# Design review: an antibody Fv against TusE

The target is the sulfurtransferase TusE from Yersinia pestis: MLEFEGRIIDTDAQGYLKNSTDWSEALAPVLAEQEGITLTEPHWEVVRFVRAFYQEFNTSPAIRMLVKAMAQKYGEEKGNSRYLYRLFPKGPAKQATKIAGLPKPVKCI

The starting Fv: VH: EVQLVQSGAEVKKPGESLKISCKGSGYTFTGFTIAWVRQMPGKGLEWMGMILPEFSIIRYSPSFQGQVTISADKSITTAYLQWSSLKASDTAMYYCARTDFIRIRALDYWGQGTLVTVSS VL: DIVMTQTPLSSPVTLGQPASISCRSSQSLVDFEGNTYLSWLQQRPGQPPRLLIYKVSNRFSGVPDRFSGSGAGTDFTLKISRVEAEDVGVYYCMQSLNGEPTFGGGTKVEIK

Predicted complex (target, then binder):
């Protein structure tokens, strides 16, 4: 459970939103703060990418998918594990998906 | 430049199987989706589904779920549309088209089409 | 399912005169970043469709500047400033907001 703007936002034990329609750009910094992250524009690039990926494919990207897709869009400078773990130390796919208000990444499908 | 080249026209009988192909060239095949679009004679366009070959992510239109199989072979940069048992109502033109889901999010390049005729 | 409604069904036009095609979506095509995913396709007789306009108003590569797109939210327009003989065909609007594109029913542009 998370309180935001006088509302109770429903989350699971790991902090994933239970209802993706509760997400907003205003909620994302609050979700990031719970992950120990202050959102910067580089973080937002990844968060927006994860949301766009989910909109297109109806699945959250796993780390392998995220690395390859980021490399294709932004180049290998941003499409590598080292860069992504620097932004999201506890796991880029997990943390970016959580901050994006999307379901847990799946390894396949 | 970017080309999608489809397999040739097919004349089939009801109950036969069929697999048609769409070969991409002039771009990084795995970086884009390939969609299949049906056009029945004298009718408009119907999106059937798509594949993102890099990760084998496949989506079907609800109208085509269970009716066809979409697949790809990355090693030869080819996507496929497949029926296990054709019906006369499958007579149509079938197009493949690609999407740059990151930038354009539209069907930007199209194959020439594969005419499938199913008649007894 | 996002329903796309085109008008008119047929647009007979004198060569050199403008043509205008309308498209309406059953819901907003705007994503959380403010991008609007409305495209226009042209299908000449006997040919595959080709992309003309993406994201409402951006001309795709090789598309003449006599084609322009406009609109917002749910209401969109394709204009051809001066129709040429090669512009004969069927025009489709298409939405691609959430990875399951849907098409309008098409508008036939023909020379009268």
């Amino acid at each position: 459970m998370l309180e935001f703007e006088g509302r109770i936002i429903d989350t699971d034990a790991q902090g994933y939103l239970k209802n993706s329609t509760d997400w907003s750009e205003a909620l994302a910094p609050v979700l990031a703060e719970q992950e120990g992250i202050t959102l910067t524009e580089p973080h937002w690039e990844v968060v927006r990418f994860v949301r766009a990926f989910y909109q297109e494919f109806n699945t959250s990207p796993a780390i392998r998918m995220l690395v390859k897709a980021m490399a294709q869009k932004y180049g290998e400078e941003k499409g590598n594990s080292r860069y992504l773990y620097r932004l999201f130390p506890k796991g880029p796919a997990k943390q970016a998906t959580k901050i994006a208000g999307l379901p847990k990444p799946v390894k396949c499908i | 430049e970017v080309q999608l080249v489809q397999s040739g026209a097919e004349v089939k009988k009801p109950g036969e199987s069929l697999k048609i192909s769409c070969k991409g060239s002039g771009y990084t095949f795995t970086g884009f989706t390939i969609a299949w679009v049906r056009q029945m004679p004298g009718k408009g366009l119907e999106w059937m589904g798509m594949i993102l070959p890099e990760f084998s992510i496949i989506r079907y239109s609800p109208s085509f779920q269970g009716q066809v199989t979409i697949s790809a072979d990355k090693s030869i940069t080819t996507a496929y549309l497949q029926w296990s048992s054709l019906k006369a109502s499958d007579t149509a033109m079938y197009y493949c088209a690609r999407t740059d889901f990151i930038r354009i999010r539209a069907l930007d390049y199209w194959g020439q089409g594969t005419l499938v005729t199913v008649s007894s | 399912d996002i329903v796309m409604t085109q008008t008119p069904l047929s647009s007979p036009v004198t060569l050199g005169q403008p043509a205008s095609i309308s498209c309406r979506s059953s819901q907003s095509l705007v994503d959380f970043e403010g991008n609007t995913y409305l495209s226009w396709l042209q299908q000449r007789p006997g040919q595959p469709p080709r992309l003309l306009i993406y994201k409402v108003s951006n001309r795709f590569s090789g598309v003449p500047d006599r084609f322009s797109g406009s609109g917002a939210g749910t209401d969109f327009t394709l204009k051809i400033s001066r129709v040429e003989a090669e512009d004969v065909g069927v025009y489709y609007c298409m939405q691609s907001l959430n990875g399951e594109p849907t098409f309008g029913g098409g508008t036939k542009v023909e020379i009268k």

The site is mostly helical. It combines aromatic residues F49, F53 and F57 with small A52 and A69, polar Q55 and Q72, acidic E56, and basic R48, K68 and K73. Target residues carry no prefix, while H: and L: mark the binder's heavy and light chains, each numbered sequentially.

All structures and binding outcomes here are computed predictions, and none comes from an assay. Each variant is built on and compared with the baseline, the best design so far.

## 1. H:F101W

H:F101W gives a far better predicted binder and becomes the baseline. In CDR-H3, the phenylalanine lies against F49, F53, E56 and F57. Tryptophan keeps these contacts and also reaches A69, suggesting that its larger ring fills this aromatic patch more completely. Nearby, H:I102 trades F49 for Q72, while CDR-H2 loses some contact with R64 and M65.

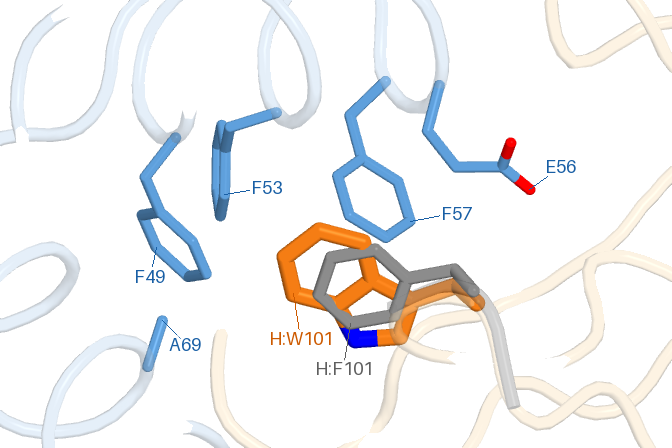
H:F101W with F49, F53, E56, F57 and A69, showing the old side chain in gray, the new in orange and target residues in blue. In every panel, a dashed line is a polar contact in that particular model; a bond that most other predictions lack is treated as absent in the text.

## 2. H:I57V, H:W101F, H:I102Y, L:E100K

Computed binding goes down with H:I57V, H:W101F, H:I102Y and L:E100K, so the baseline stays. H:F101 exchanges A69 for A52, and the shorter H:V57 in CDR-H2 loses F53. H:Y102 adds F49, A69 and a backbone hydrogen bond to K73, while L:100 has no steady target contact before or after. Giving up the tryptophan may outweigh the tyrosine's gains, though the effects cannot be separated.

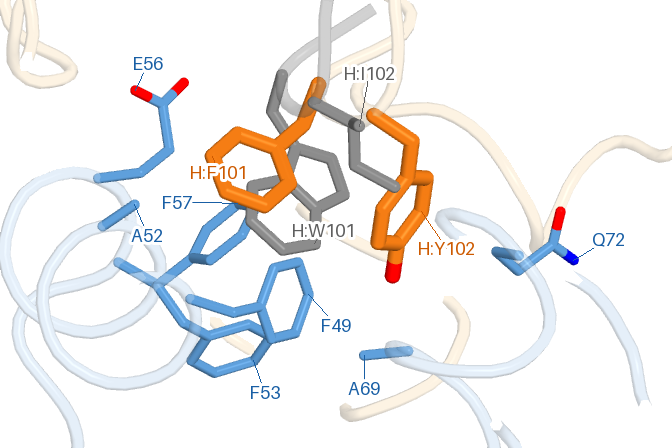
H:W101F and H:I102Y among F49, F53, F57, A69 and Q72.

## 3. H:I57F, H:W101L, H:R103Y, L:G99W

Together, H:I57F, H:W101L, H:R103Y and L:G99W are expected to hurt greatly and are dropped. In the baseline, H:I57 and H:W101 share F53 and F57, whereas H:R103 and L:G99 only graze the target. The variant cannot be placed reliably, so its contacts offer no explanation.

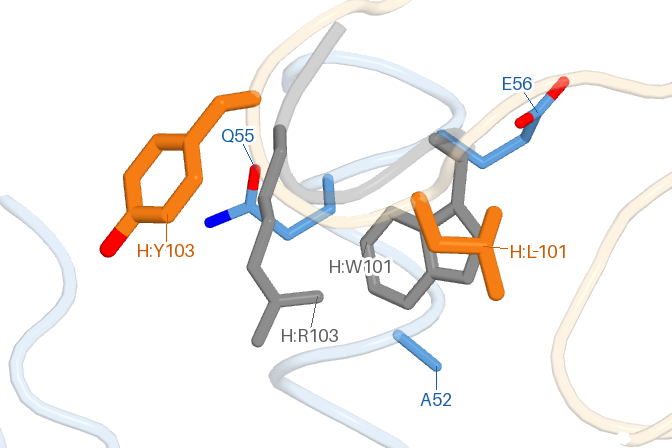
H:W101L and H:R103Y with A52, Q55 and E56, the old binder superimposed on the new pose.

## 4. H:G31D, H:E54D, H:W101F, H:I102Y

The variant with H:G31D, H:E54D, H:W101F and H:I102Y is a poorer predicted binder and is not kept. H:D31 in CDR-H1 adds a salt bridge to K68, H:D54 preserves the existing one, and H:Y102 again gains F49 and A69. However, H:F101 lacks the tryptophan's contacts with F49, F53 and A69. Extra charge pairing appears not to compensate for thinner aromatic packing.

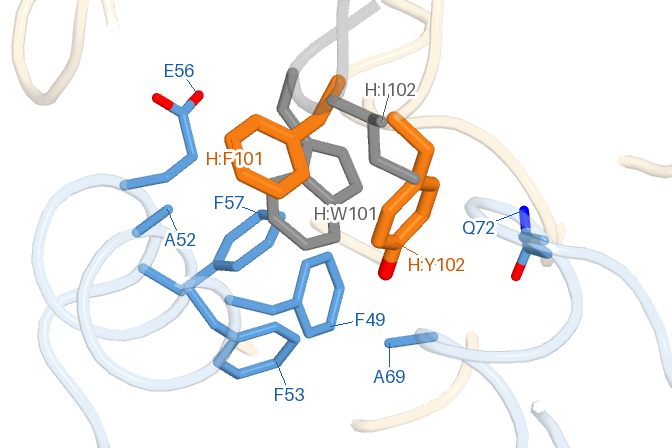
H:W101F and H:I102Y beside F49, A52, F53, F57 and A69.

## 5. H:R103Y

H:R103Y is predicted to stabilize the complex slightly and joins the baseline. The CDR-H3 arginine only brushes Q72 and K73, but tyrosine rests against K73 and hydrogen-bonds to its backbone. A neutral ring plausibly suits the lysine's hydrocarbon stem better than another positive charge does.

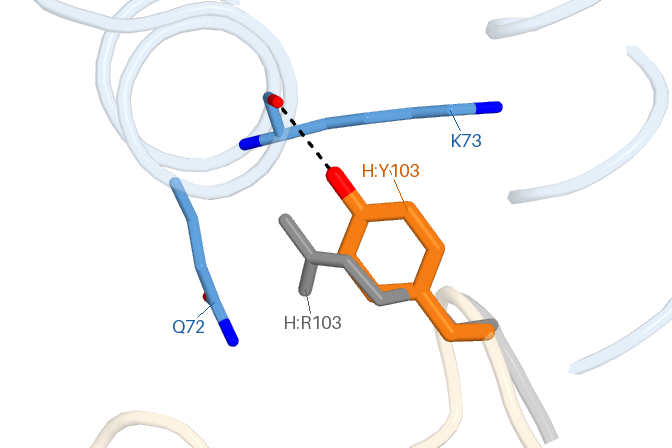
H:R103Y next to Q72 and K73.

## 6. L:E33Q

L:E33Q leaves computed binding about level, and the baseline keeps its glutamate. Either side chain reaches from CDR-L1 to lie against R48, so a negative charge seems dispensable here. Elsewhere, H:T30 gains Q72 while some packing with W23, A69 and K73 disappears.

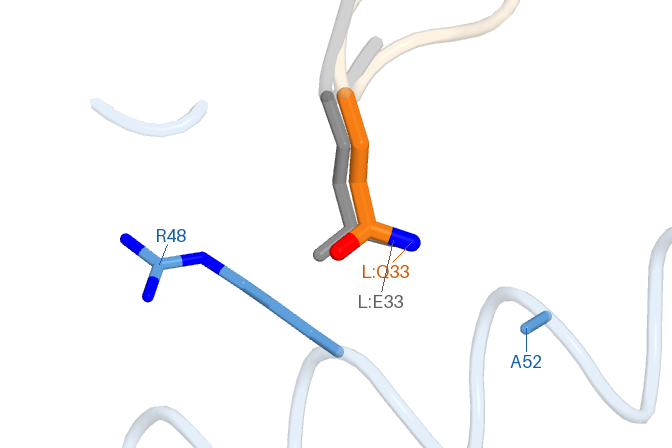
L:E33Q near R48 and A52.

## 7. H:R105L

Computed binding falls sharply with H:R105L, which is discarded. This CDR-H3 arginine donates a hydrogen bond to the backbone of A52, and in the starting design it forms a salt bridge with E56. Leucine can do neither and holds no lasting contact. Packing by H:F55 and H:I57 also thins, suggesting that the arginine helps seat the wider interface.

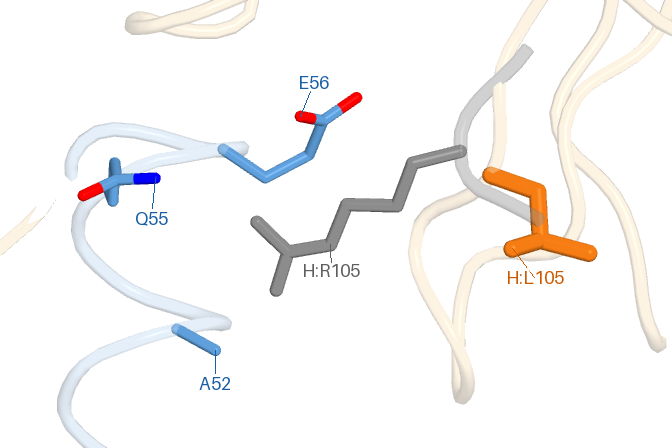
H:R105L with A52, Q55 and E56.

## 8. H:G31H, H:M50L, H:R59Q, L:Y37L

Combining H:G31H, H:M50L, H:R59Q and L:Y37L makes a far poorer predicted binder, and the baseline stands. In CDR-H2, H:L50 and H:Q59 still touch F57, and the glutamine retains the hydrogen bond to the E56 backbone. H:H31 touches Q72 without glycine's backbone hydrogen bond. Q55 loses both its faint contact with L:Y37 and its hydrogen bond with L:L97. These losses may contribute, but none clearly explains so large a drop.

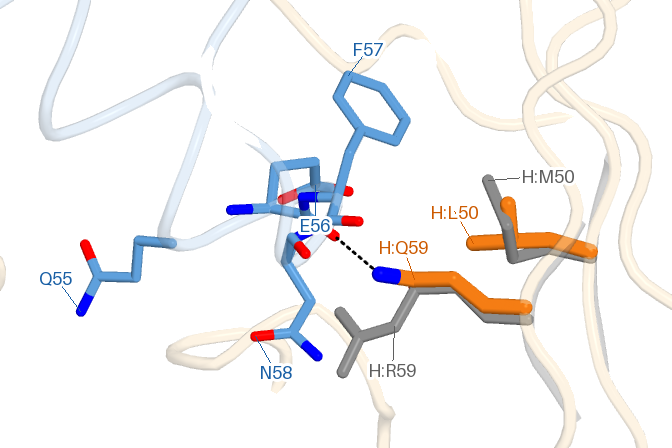
H:R59Q and H:M50L alongside Q55, E56, F57 and N58.

## 9. H:L52F, H:E54D, H:R105Y, L:L97S

H:L52F, H:E54D, H:R105Y and L:L97S are predicted to destabilize the complex severely and are set aside. The original residues engage F57, K68, A52 and Q55, respectively, but the new arrangement is too uncertain to interpret. Removal of H:R105 is a plausible contributor, given variant 7.

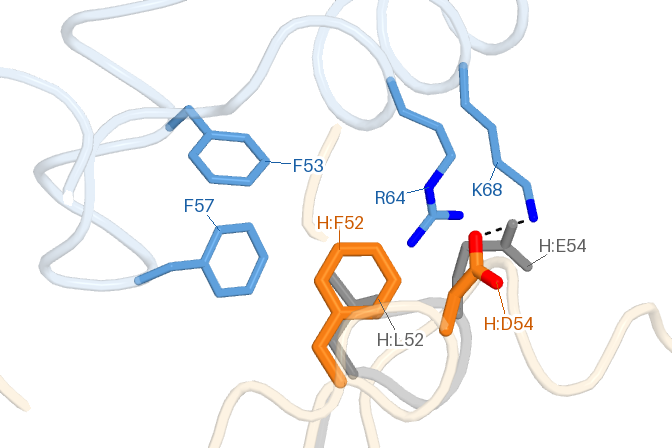
H:E54D and H:L52F with F53, F57, R64 and K68.

## 10. L:N98H

L:N98H is expected to hurt slightly and is not adopted. Both asparagine and histidine only skim Q55 and E56 from CDR-L3. H:W101 loses A69, while L:E33 gains a salt bridge with R48 and L:F32 reaches E25. These mixed shifts give no clear reason for the decline.

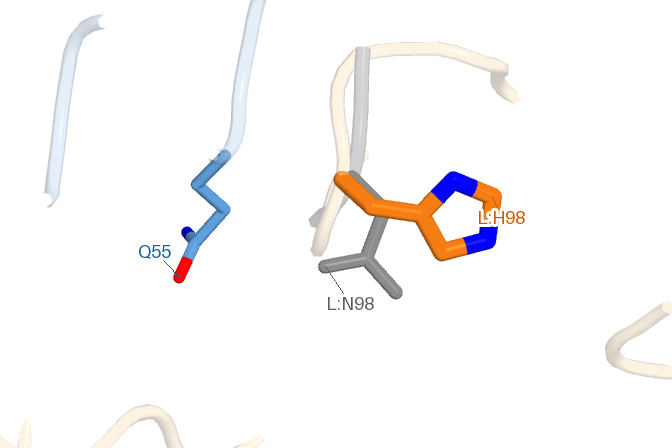
L:N98H beside Q55.

## 11. H:F55W, H:W101M, L:Y37T, L:N98L

With H:F55W, H:W101M, L:Y37T and L:N98L, computed binding goes down steeply, leaving the baseline unchanged. H:F55 normally covers R64, M65 and K68, and the two light-chain positions sit at the fringe near Q55. No dependable pose emerges. Replacing the broad tryptophan ring with flexible methionine may be costly, but that substitution is not isolated.

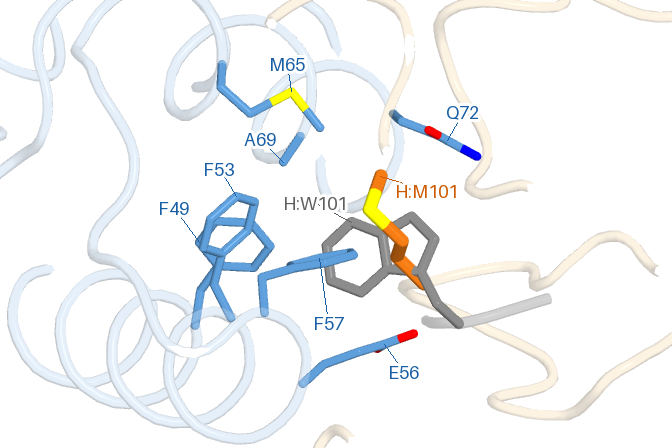
H:W101M amid F49, F53, E56, F57, M65 and A69.

## 12. H:I57V, H:W101R, H:I102S, L:F32Y

H:I57V, H:W101R, H:I102S and L:F32Y yield a much poorer predicted binder, and none is retained. H:R101 forms a salt bridge with E56 and a hydrogen bond to Q72, but leaves F49, F53 and A69. H:V57 also loses F53, H:S102 loses K73, and L:Y32 loses W23 and R51. The shared loss of packing is a likely cause.

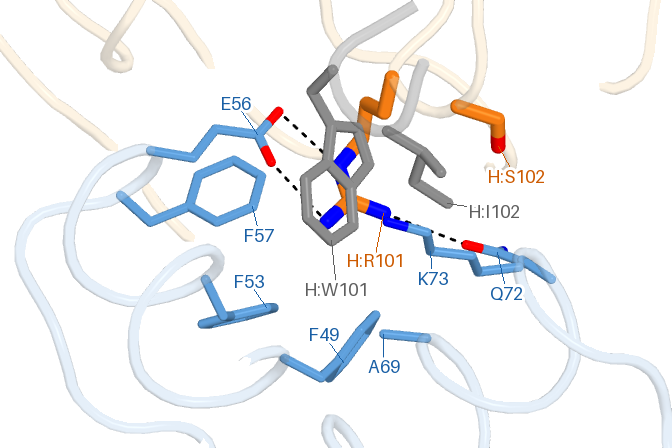
H:W101R and H:I102S with F49, F53, E56, Q72 and K73.

## 13. H:W101R

H:W101R alone is predicted to destabilize the complex greatly, so tryptophan stays. Arginine again gains polar bonds to E56 and Q72 at the expense of F49, F53 and A69, and the salt bridge between H:E54 and K68 disappears. This substitution is thus sufficient for a large predicted loss. The position appears to need a broad hydrophobic face more than a charge partner for E56.

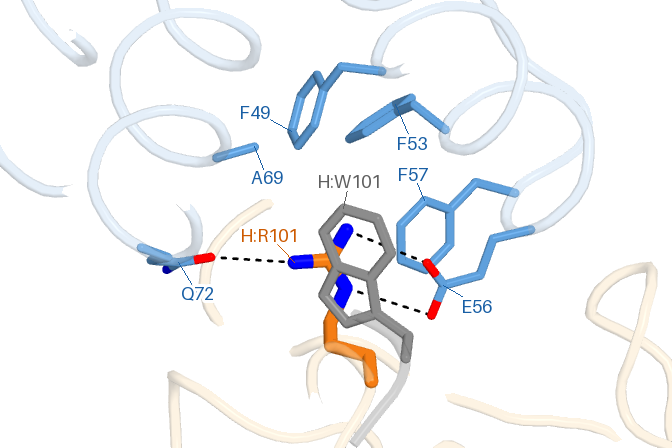
H:W101R among F49, F53, E56, F57, A69 and Q72.

## 14. H:G31R, H:I102L, L:E33L, L:E100L

Computed binding goes up slightly with H:G31R, H:I102L, L:E33L and L:E100L, and all four enter the baseline. H:L102 keeps Q72 and K73 while adding F49. L:L33 still lies against R48, consistent with a dispensable charge there. H:R31 gives up the backbone hydrogen bond to Q72, and L:100 remains without steady contact. Leucine's reach to F49 may help, but no single substitution can take the credit.

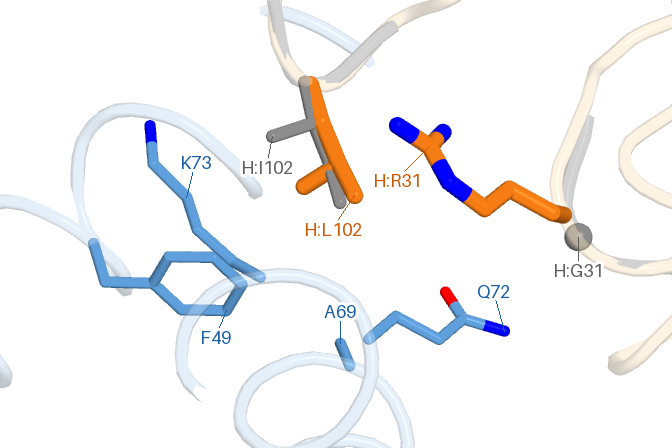
H:I102L and H:G31R near F49, A69, Q72 and K73.

## 15. H:R59H, H:L102E, L:L97R, L:N98T

The set of H:R59H, H:L102E, L:L97R and L:N98T is expected to hurt severely and is not carried forward. In the baseline, H:R59 engages E56 and F57, H:L102 meets F49, Q72 and K73, and the L:L97 backbone bonds to Q55. A carboxylate beside F49 could be unfavorable, but without a trustworthy pose this remains conjecture.

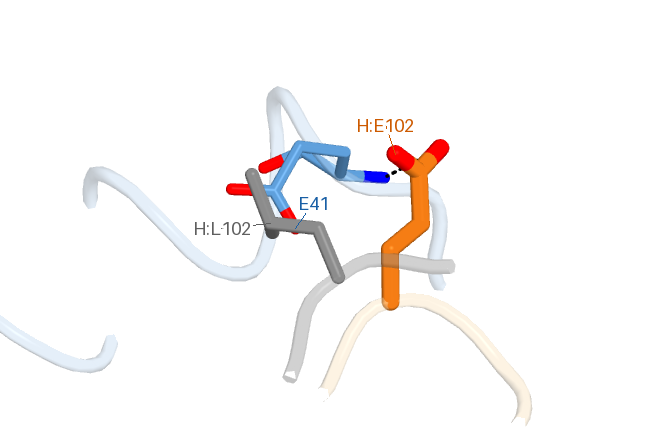
H:L102E with E41, the old binder superimposed on the new pose.

## The resulting design

The best design is variant 14: VH: EVQLVQSGAEVKKPGESLKISCKGSGYTFTRFTIAWVRQMPGKGLEWMGMILPEFSIIRYSPSFQGQVTISADKSITTAYLQWSSLKASDTAMYYCARTDWLYIRALDYWGQGTLVTVSS VL: DIVMTQTPLSSPVTLGQPASISCRSSQSLVDFLGNTYLSWLQQRPGQPPRLLIYKVSNRFSGVPDRFSGSGAGTDFTLKISRVEAEDVGVYYCMQSLNGLPTFGGGTKVEIK

It carries H:G31R, H:F101W, H:I102L, H:R103Y, L:E33L and L:E100L. It is a far better predicted binder than the start, with a confidently modelled interface.

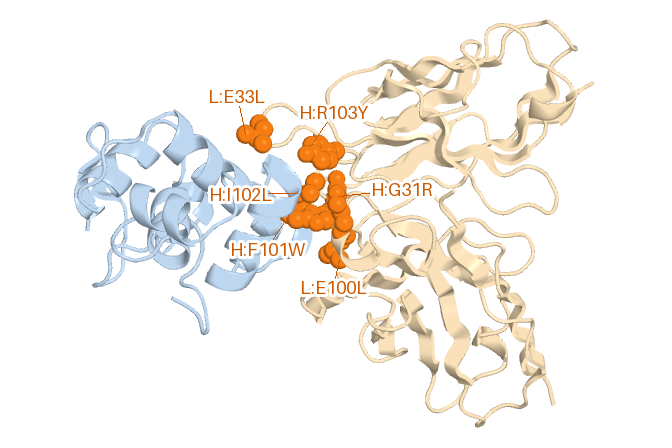
The whole final complex, with TusE in pale blue, the binder in pale orange and side chains that differ from the start as orange spheres.

## What TusE wants from a binder

The predictions favor an interface built around CDR-H3. The strongest evidence supports tryptophan at H:101, spanning F49, F53 and F57, and arginine at H:105, bonding to the A52 backbone and E56. Tyrosine at H:103 adds a small predicted benefit against K73. Leucine at H:102 is supported only as part of a group.

Around this core, the best model surrounds F57 with H:T33, H:M50, H:L52, H:I57 and H:R59, pairs acidic H:E54 with K68, and hydrogen-bonds to Q55 through L:D31 and the L:L97 backbone. None of these positions is tested alone. L:33 appears to need no negative charge despite facing R48.

The predictions argue against a smaller or charged residue at H:101 and against removing the arginine at H:105. They also disfavor gaining a salt bridge at the cost of packing against the aromatic patch.